Fitting an antibody to a staphylococcal LSM domain protein

The site on this Staphylococcus LSM domain protein mixes acidic side chains with aromatic rings across several strands and a loop. A binder has to cover the rings while leaving each carboxylate either solvated or paired with a polar partner.

The target sequence was: MRIEDAYRKDVIITLLNNEEYEGFVTDYENEFESETGNLVVDIQTDFAVYSFDETEIKSIRLLK

The starting antibody Fv was: VH: QVQLVQSGAEVKKPGSSVKVSCKASGGFSSGDVVSWVRQAPGQGLEYLGYILLYSGATNYNEKFKGRVTITADKSTSTAYMELSSLRSEDTAVYYCARYTPAVSSDGKGAAVWGQGTMVTVSS VL: DVVMTQSPLSLPVTLGQPASISCRSSQSVANGSGTNYLNWFQQRPGQSPRRLIYKASIRASGVPDRFSGSGSGTDFTLKISRVEAEDVGVYYCMQNLKFPHTFGQGTKLEIK

In silico complex, binder last:
């Protein structure tokens, strides 16, 4: 699924290195807001909020 | 099995700094979070901050007003917490804890805690 | 900061009887999907804390099923269905929705 469609949903994000992050998407930055010029997603996991650039992401799927 | 082994007890004078180490015997995963929590004698638990091993990003409890610094060295699988400008009220046991993001396929999301490091601040 | 308030602070219990510990937060610890970021920790005498429950009701790996968590929003409960001798210690709730993560004052469970 696309980053914009994951906003405020519980998801699993798989990175290009195959690491998986389960959490809730709290925010995203569009290409004008981000430092990289790409979409950036914030995911709240169990104890931290991670920020991933769309170029690092292999896939996103709903947890439920 | 992963264990977190912390450095030994320290006795410090007010105004000095302490740096506590926390070594993961099975190594760290890039997605790990290392947190630091303290407990004054006979008191409850207080959160200091964390580091994301993925990015090196940190988050600190503002109560400590820049006195705390959390770092990690991936090559030695060791995290560090440094507390500066020590006061007598900083006397506590300092714990590190490792959290891995939970995924559907295993229990790696369980928190693992170090054994604690007693830091005593006295004149 | 989110203030976590536990009751009771001292909980003498007879072996084999149930125990219940309350935790209230000064603001909701539920995220936008309704997931409650509320944890329960056990600290046995002389030991490091151990996580019992996360997301309000999910037992951590290796935690006996006599421990259960419930509640939502601002009001949470840890229950022990039948207290055993090894359950002696201090129990803390902790919220991890908002930084800094904050703990309740602790509830000391002891056998009377």
């Amino acid at each position: 699924m696309r980053i914009e469609d994951a906003y405020r949903k519980d998801v699993i994000i798989t990175l290009l290195n195959n690491e998986e992050y389960e959490g809730f998407v709290t925010d995203y930055e569009n290409e004008f807001e981000s430092e990289t010029g790409n979409l950036v997603v914030d995911i709240q996991t169990d104890f931290a909020v991670y920020s991933f650039d769309e170029t690092e992401i292999k896939s996103i799927r709903l947890l439920k | 099995q992963v264990q977190l082994v912390q450095s030994g007890a320290e006795v410090k004078k007010p105004g000095s700094s302490v740096k506590v180490s926390c070594k993961a015997s099975g190594g760290f995963s890039s997605g790990d979070v290392v947190s630091w929590v303290r407990q004054a004698p006979g008191q409850g638990l207080e959160y200091l901050g964390y580091i994301l091993l993925y990015s090196g990003a940190t988050n600190y409890n503002e109560k400590f007003k820049g006195r705390v610094t959390i770092t990690a060295d991936k090559s030695t699988s060791t995290a560090y917490m440094e507390l500066s400008s020590l006061r007598s009220e900083d006397t506590a046991v300092y714990y590190c804890a490792r959290y891995t993001p939970a995924v559907s396929s295993d229990g790696k999301g369980a928190a693992v805690w170090g054994q604690g490091t007693m830091v005593t601040v006295s004149s | 900061d989110v203030v976590m308030t536990q009751s009771p602070l001292s909980l003498p219990v007879t072996l084999g009887q149930p125990a219940s510990i309350s935790c209230r937060s000064s603001q909701s610890v539920a995220n936008g999907s309704g997931t409650n970021y509320l944890n329960w920790f056990q600290q046995r005498p002389g030991q490091s804390p151990r996580r019992l429950i996360y997301k309000a009701s999910i037992r951590a790996s290796g935690v006996p099923d006599r421990f259960s968590g419930s509640g939502s929003g601002t009001d949470f409960t840890l229950k022990i269905s039948r207290v055993e001798a090894e359950d002696v210690g201090v129990y803390y709730c902790m919220q991890n929705l908002k930084f800094p993560h904050t703990f309740g004052q602790g509830t000391k469970l002891e056998i009377k």

All structures and binding outcomes here came from computation, and none was measured. H: and L: mark the antibody's heavy and light chains, each numbered sequentially, and unprefixed residues belong to the target. Each candidate was made from the parent sequence, the best design up to that point.

The first candidate combined H:G31M in CDR-H1 with H:L52Y in CDR-H2. Its predicted binding was judged worse than the parent's. The glycine backbone had hydrogen-bonded to Y50, and the leucine had rested against A48 and Y50. Larger side chains may have crowded this patch, but no reliable pose emerged to show it.

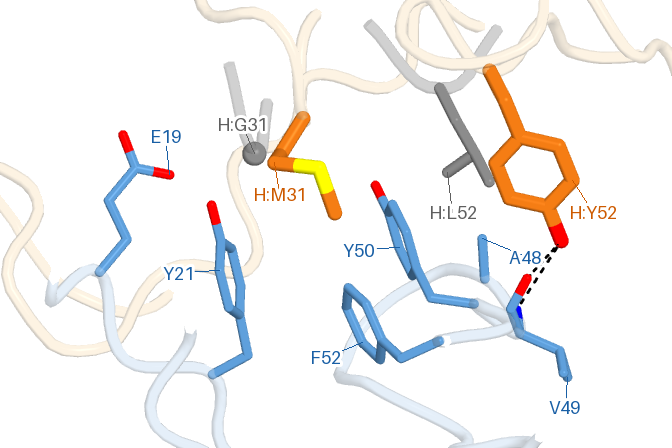
H:G31M and H:L52Y near E19, A48 and Y50, with old side chains gray, new ones orange and target residues blue. Throughout, dashed lines are the polar contacts of just the one model drawn; the text goes by what most predictions agree on, which may be fewer bonds.

With L:S33L and L:Y37F in CDR-L1, binding was expected to decrease. The serine had hydrogen-bonded to D10 and touched F24, while the tyrosine lay against Q44. The new pose was uncertain, but both substitutions removed a hydroxyl, and leucine's side chain could not have replaced the bond to D10.

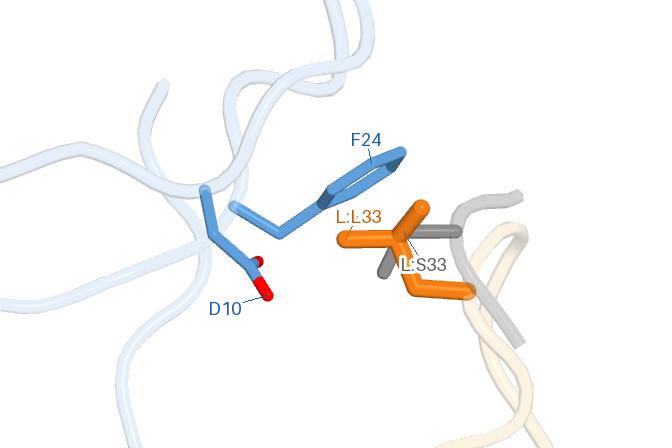
L:S33L beside D10 and F24.

Modelled binding deteriorated sharply after H:G31E and, in CDR-H3, H:Y99K. These put charges where glycine had bonded to Y50 and tyrosine had packed against F47. The complex could not be placed confidently, though burying charges against aromatic rings was a plausible cost.

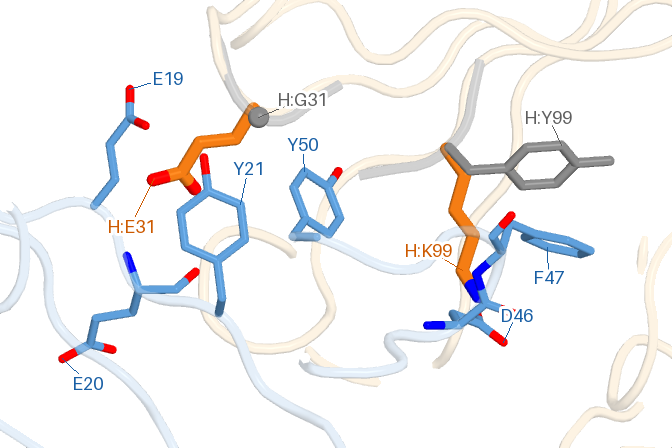
H:G31E and H:Y99K laid onto the parent's pose, near E19, F47 and Y50.

The candidate carrying H:Y50W and H:Y54P in CDR-H2 was predicted to bind far worse. H:Y50 had touched A48, while H:Y54 had covered L15 and F52 and hydrogen-bonded to E56. Proline lacks that reach and tryptophan needs extra room, so either could have contributed. No dependable structure was obtained.

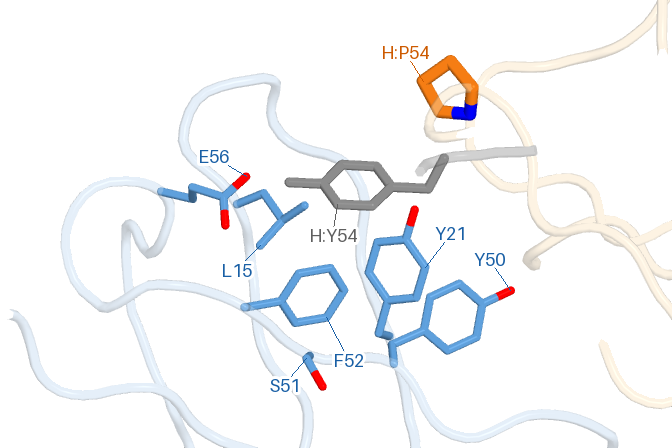
H:Y54P laid onto the parent's pose, near L15, F52 and E56.

Once H:Y99I and L:S33F were introduced, binding was expected to fall steeply. The pair removed an aromatic neighbor of F47 and the hydroxyl that bonded to D10. Phenylalanine would probably make a poor partner for that carboxylate, although the new contacts remained unresolved.

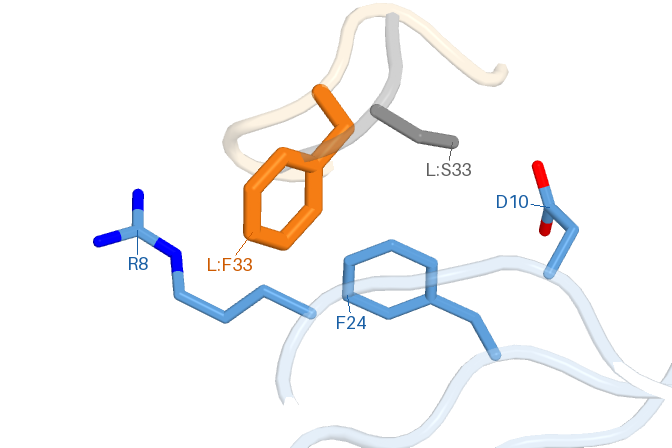
L:S33F with R8, D10 and F24.

Predicted binding improved after H:Y54R in CDR-H2 and H:A102P in CDR-H3. Arginine gave up the contact with L15 but stayed against F52, and it turned the hydrogen bond with E56 into a salt bridge. Its long chain and charged tip seemed suited to a ring beside an acid. Neither residue at H:102 touched the target steadily, although proline may have stiffened the loop. Their effects were not separated, and both entered the parent sequence.

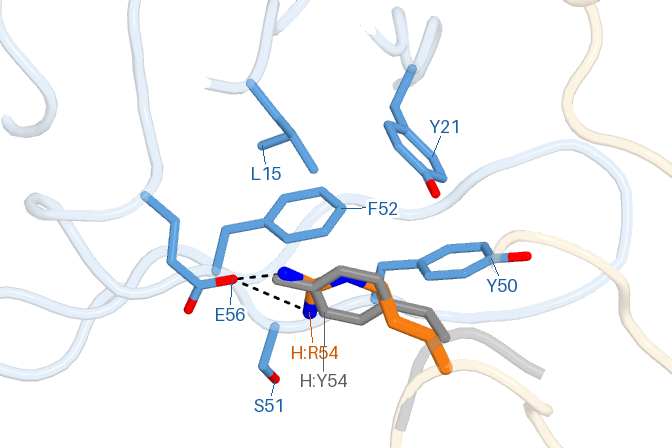
H:Y54R among L15, F52 and E56.

Against this new parent, H:L53P in CDR-H2 with H:V103I in CDR-H3 was judged worse in computed binding. Valine had packed against E20; isoleucine also reached E22 and formed a backbone hydrogen bond with E20, while L:N31 gained a bond to D10. However, H:R54 lost F52 and E56, and H:V33 lost Y50. H:53 had no steady contact before or after, so proline may have acted by distorting its loop.

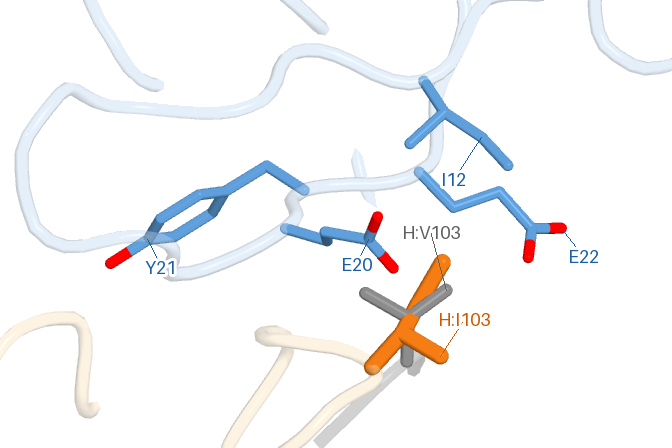
H:V103I beside I12, E20 and E22.

With L:K55N in CDR-L2 and L:H101M in CDR-L3, binding was expected to decrease. Methionine preserved histidine's contact with F47, but asparagine only grazed D46 where lysine had formed a salt bridge with E22. H:V103 also lost E20. The missing charge pair offered the simplest explanation.

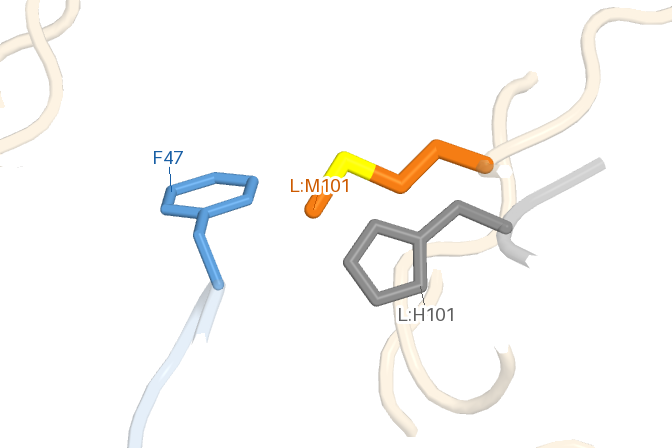
L:H101M next to F47.

Computed binding deteriorated after H:R54N and H:Y99V. Asparagine settled against Y50, giving up F52 and the salt bridge to E56. Valine still touched F47, and L:Y37 gained a hydrogen bond to the Q44 backbone, but this apparently did not compensate for the shorter side chains and lost charge.

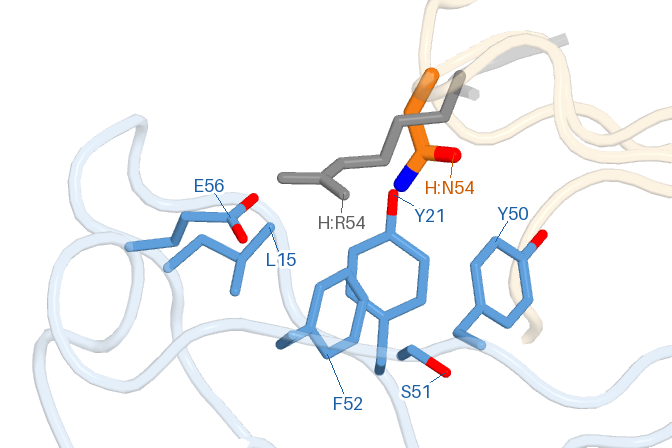
H:R54N with Y50, F52 and E56.

The candidate pairing H:G31D with H:L52F was predicted to bind far worse. Both original residues had contacted Y50, and their replacements yielded no trustworthy pose. Every replacement of H:G31 had now accompanied a loss, suggesting a need for glycine's small size or flexibility, though none was tested alone.

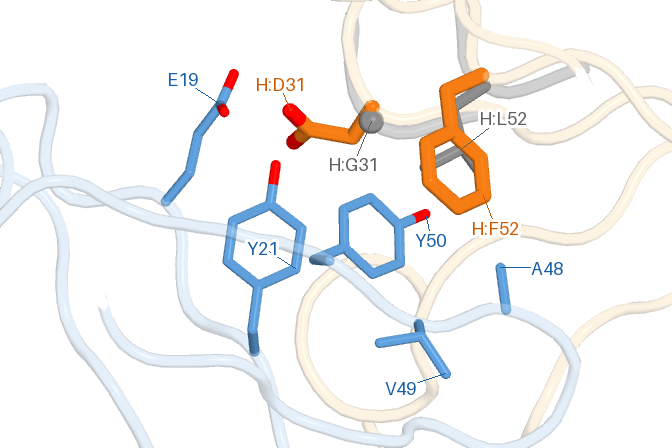
H:G31D and H:L52F around E19, A48 and Y50.

Once H:D32Y in CDR-H1 was combined with L:H101L, binding was expected to drop greatly. The aspartate had only brushed Y50, and the histidine had leaned on F47. With the new arrangement uncertain, these contacts did not explain so large a loss.

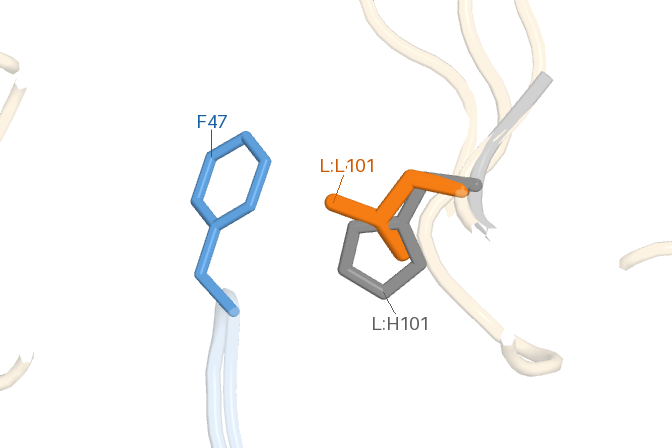
L:H101L laid onto the parent's pose beside F47.

Modelled binding weakened after H:R54K and H:V103H. Lysine kept the F52 contact but not the E56 salt bridge, suggesting that arginine's reach and geometry mattered beyond its charge. Histidine merely skimmed N18 and E20, whereas valine had packed against E20.

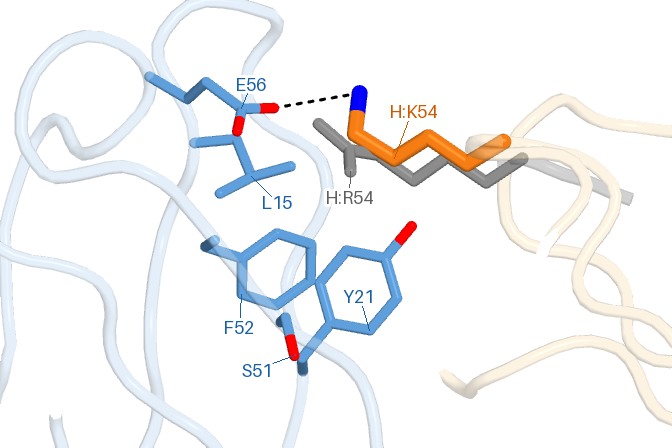
H:R54K near F52 and E56.

The candidate with H:V103I and L:H101Y was judged better than the parent in predicted binding. Isoleucine extended valine's packing from E20 to I12 and E22, and again bonded backbone to backbone with E20. Tyrosine retained histidine's packing against F47 and added a hydrogen bond to that residue's backbone. Both were carried forward. The result cast suspicion on H:L53P in the earlier isoleucine candidate, without establishing which substitution drove this gain.

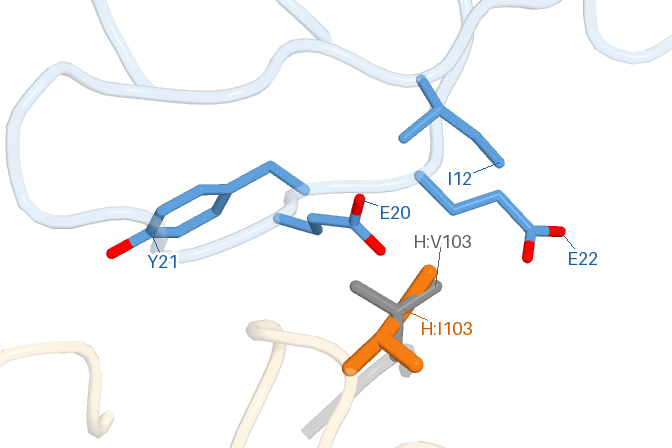
H:V103I with I12, E20, Y21 and E22.

With H:V33L in CDR-H1 and H:Y50R, binding was expected to decrease sharply. Leucine touched F47 instead of A48 and Y50. Arginine found no steady partner where tyrosine had contacted A48 and hydrogen-bonded to the V49 backbone. Even on an acidic target, a positive charge probably needs a carboxylate within reach.

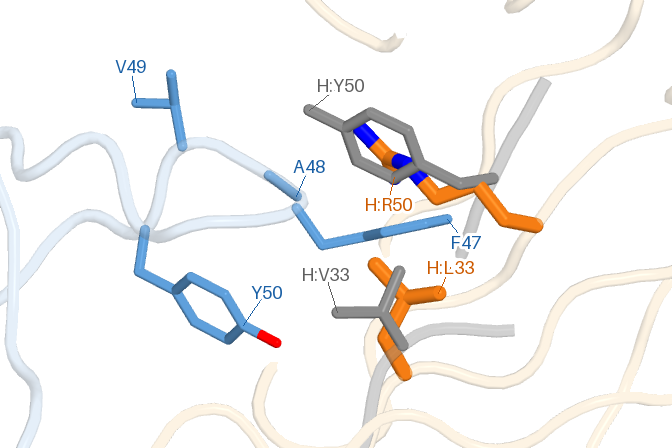
H:V33L and H:Y50R along F47, A48, V49 and Y50.

Predicted binding improved after H:V33A and, in CDR-H3, H:T100Y. Alanine also traded A48 and Y50 for F47, while tyrosine lightly touched E19 where threonine had made no steady contact. Elsewhere, the H:G31 backbone bonded to E19, H:Y50 reached F47 and L:K55 reached D46, while H:P101 lost Y21 and L:Y101 stopped packing against F47. The benefit may therefore have come from a resettling of the interface. Both substitutions joined the parent sequence.

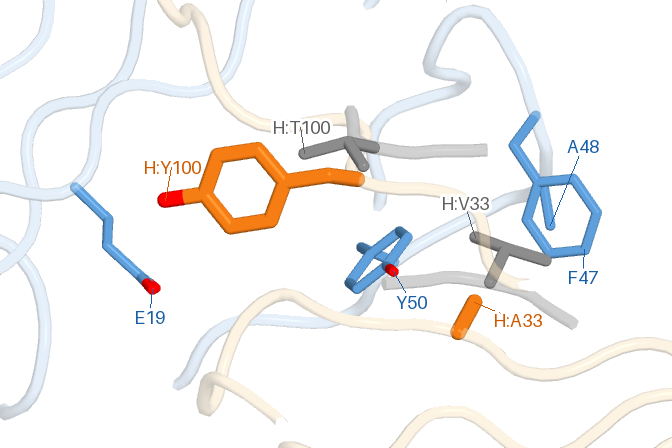
H:V33A and H:T100Y with E19, F47, A48 and Y50.

The candidate combining H:P101F in CDR-H3 with L:Y101R was predicted to bind far worse. Phenylalanine added Y21 and D46 to proline's contacts with T45, F47 and Y50. Arginine lay against F47 but bonded to the backbone of D46 instead, and L:Y37 gained contacts with T45 and the Q44 backbone. Yet H:G31 lost its bonds to E19 and Y50, and H:R54 lost a contact it had regained with L15. Added bulk may have pried that side of the interface away.

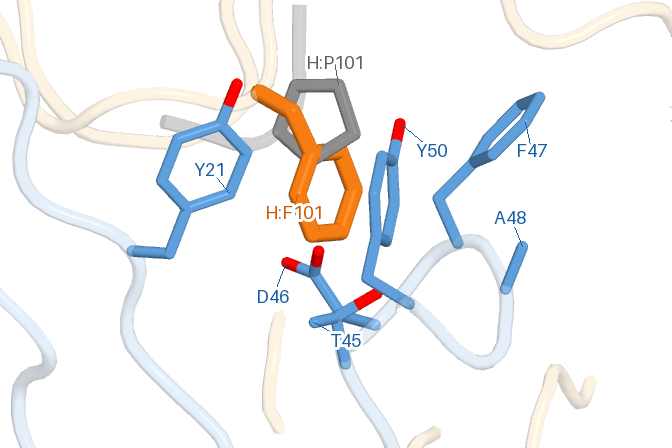
H:P101F among Y21, T45, D46, F47 and Y50.

The best design overall carried H:V33A, H:Y54R, H:T100Y, H:A102P, H:V103I and L:H101Y. It was predicted to bind far better than the start, with moderate confidence in its modelled interface.

Its sequence was: VH: QVQLVQSGAEVKKPGSSVKVSCKASGGFSSGDAVSWVRQAPGQGLEYLGYILLRSGATNYNEKFKGRVTITADKSTSTAYMELSSLRSEDTAVYYCARYYPPISSDGKGAAVWGQGTMVTVSS VL: DVVMTQSPLSLPVTLGQPASISCRSSQSVANGSGTNYLNWFQQRPGQSPRRLIYKASIRASGVPDRFSGSGSGTDFTLKISRVEAEDVGVYYCMQNLKFPYTFGQGTKLEIK

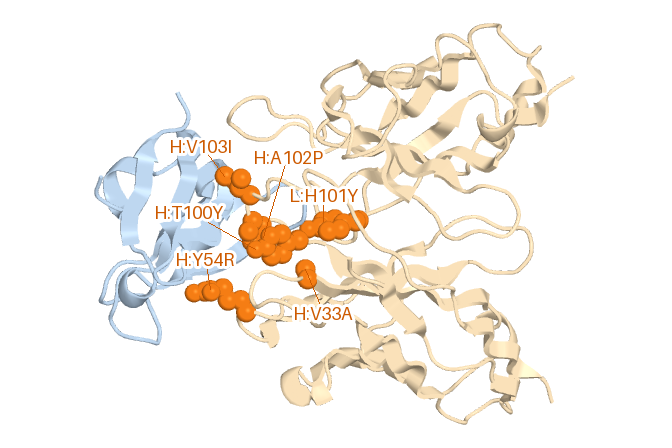
The final complex, with the target pale blue, the binder pale orange and side chains that differ from the start as orange spheres.

The predictions favored surrounding F47 and Y50 with aromatic and compact nonpolar residues: H:A33, H:Y50, H:L52, H:Y99 and H:P101. They also favored hydrogen bonds involving the backbone, from H:G31 to E19 and Y50, from H:I103 to E20, and from L:N96 and L:Y101 to the loop bearing F47. The acids were best served by well-placed partners, with H:R54 pairing with E19 and E56, L:K55 with E22, L:R51 with D46, and the small hydroxyl of L:S33 with D10.

Because substitutions came in pairs, each preference remained an inference. The predictions argued against replacing H:G31, adding bulk at H:52 or H:101, making L:33 hydrophobic, giving up the salt bridges, or exchanging the tyrosines around F47 for charged residues. Extra local contacts appeared worthwhile only when the hydrogen bonds and charge pairs elsewhere survived.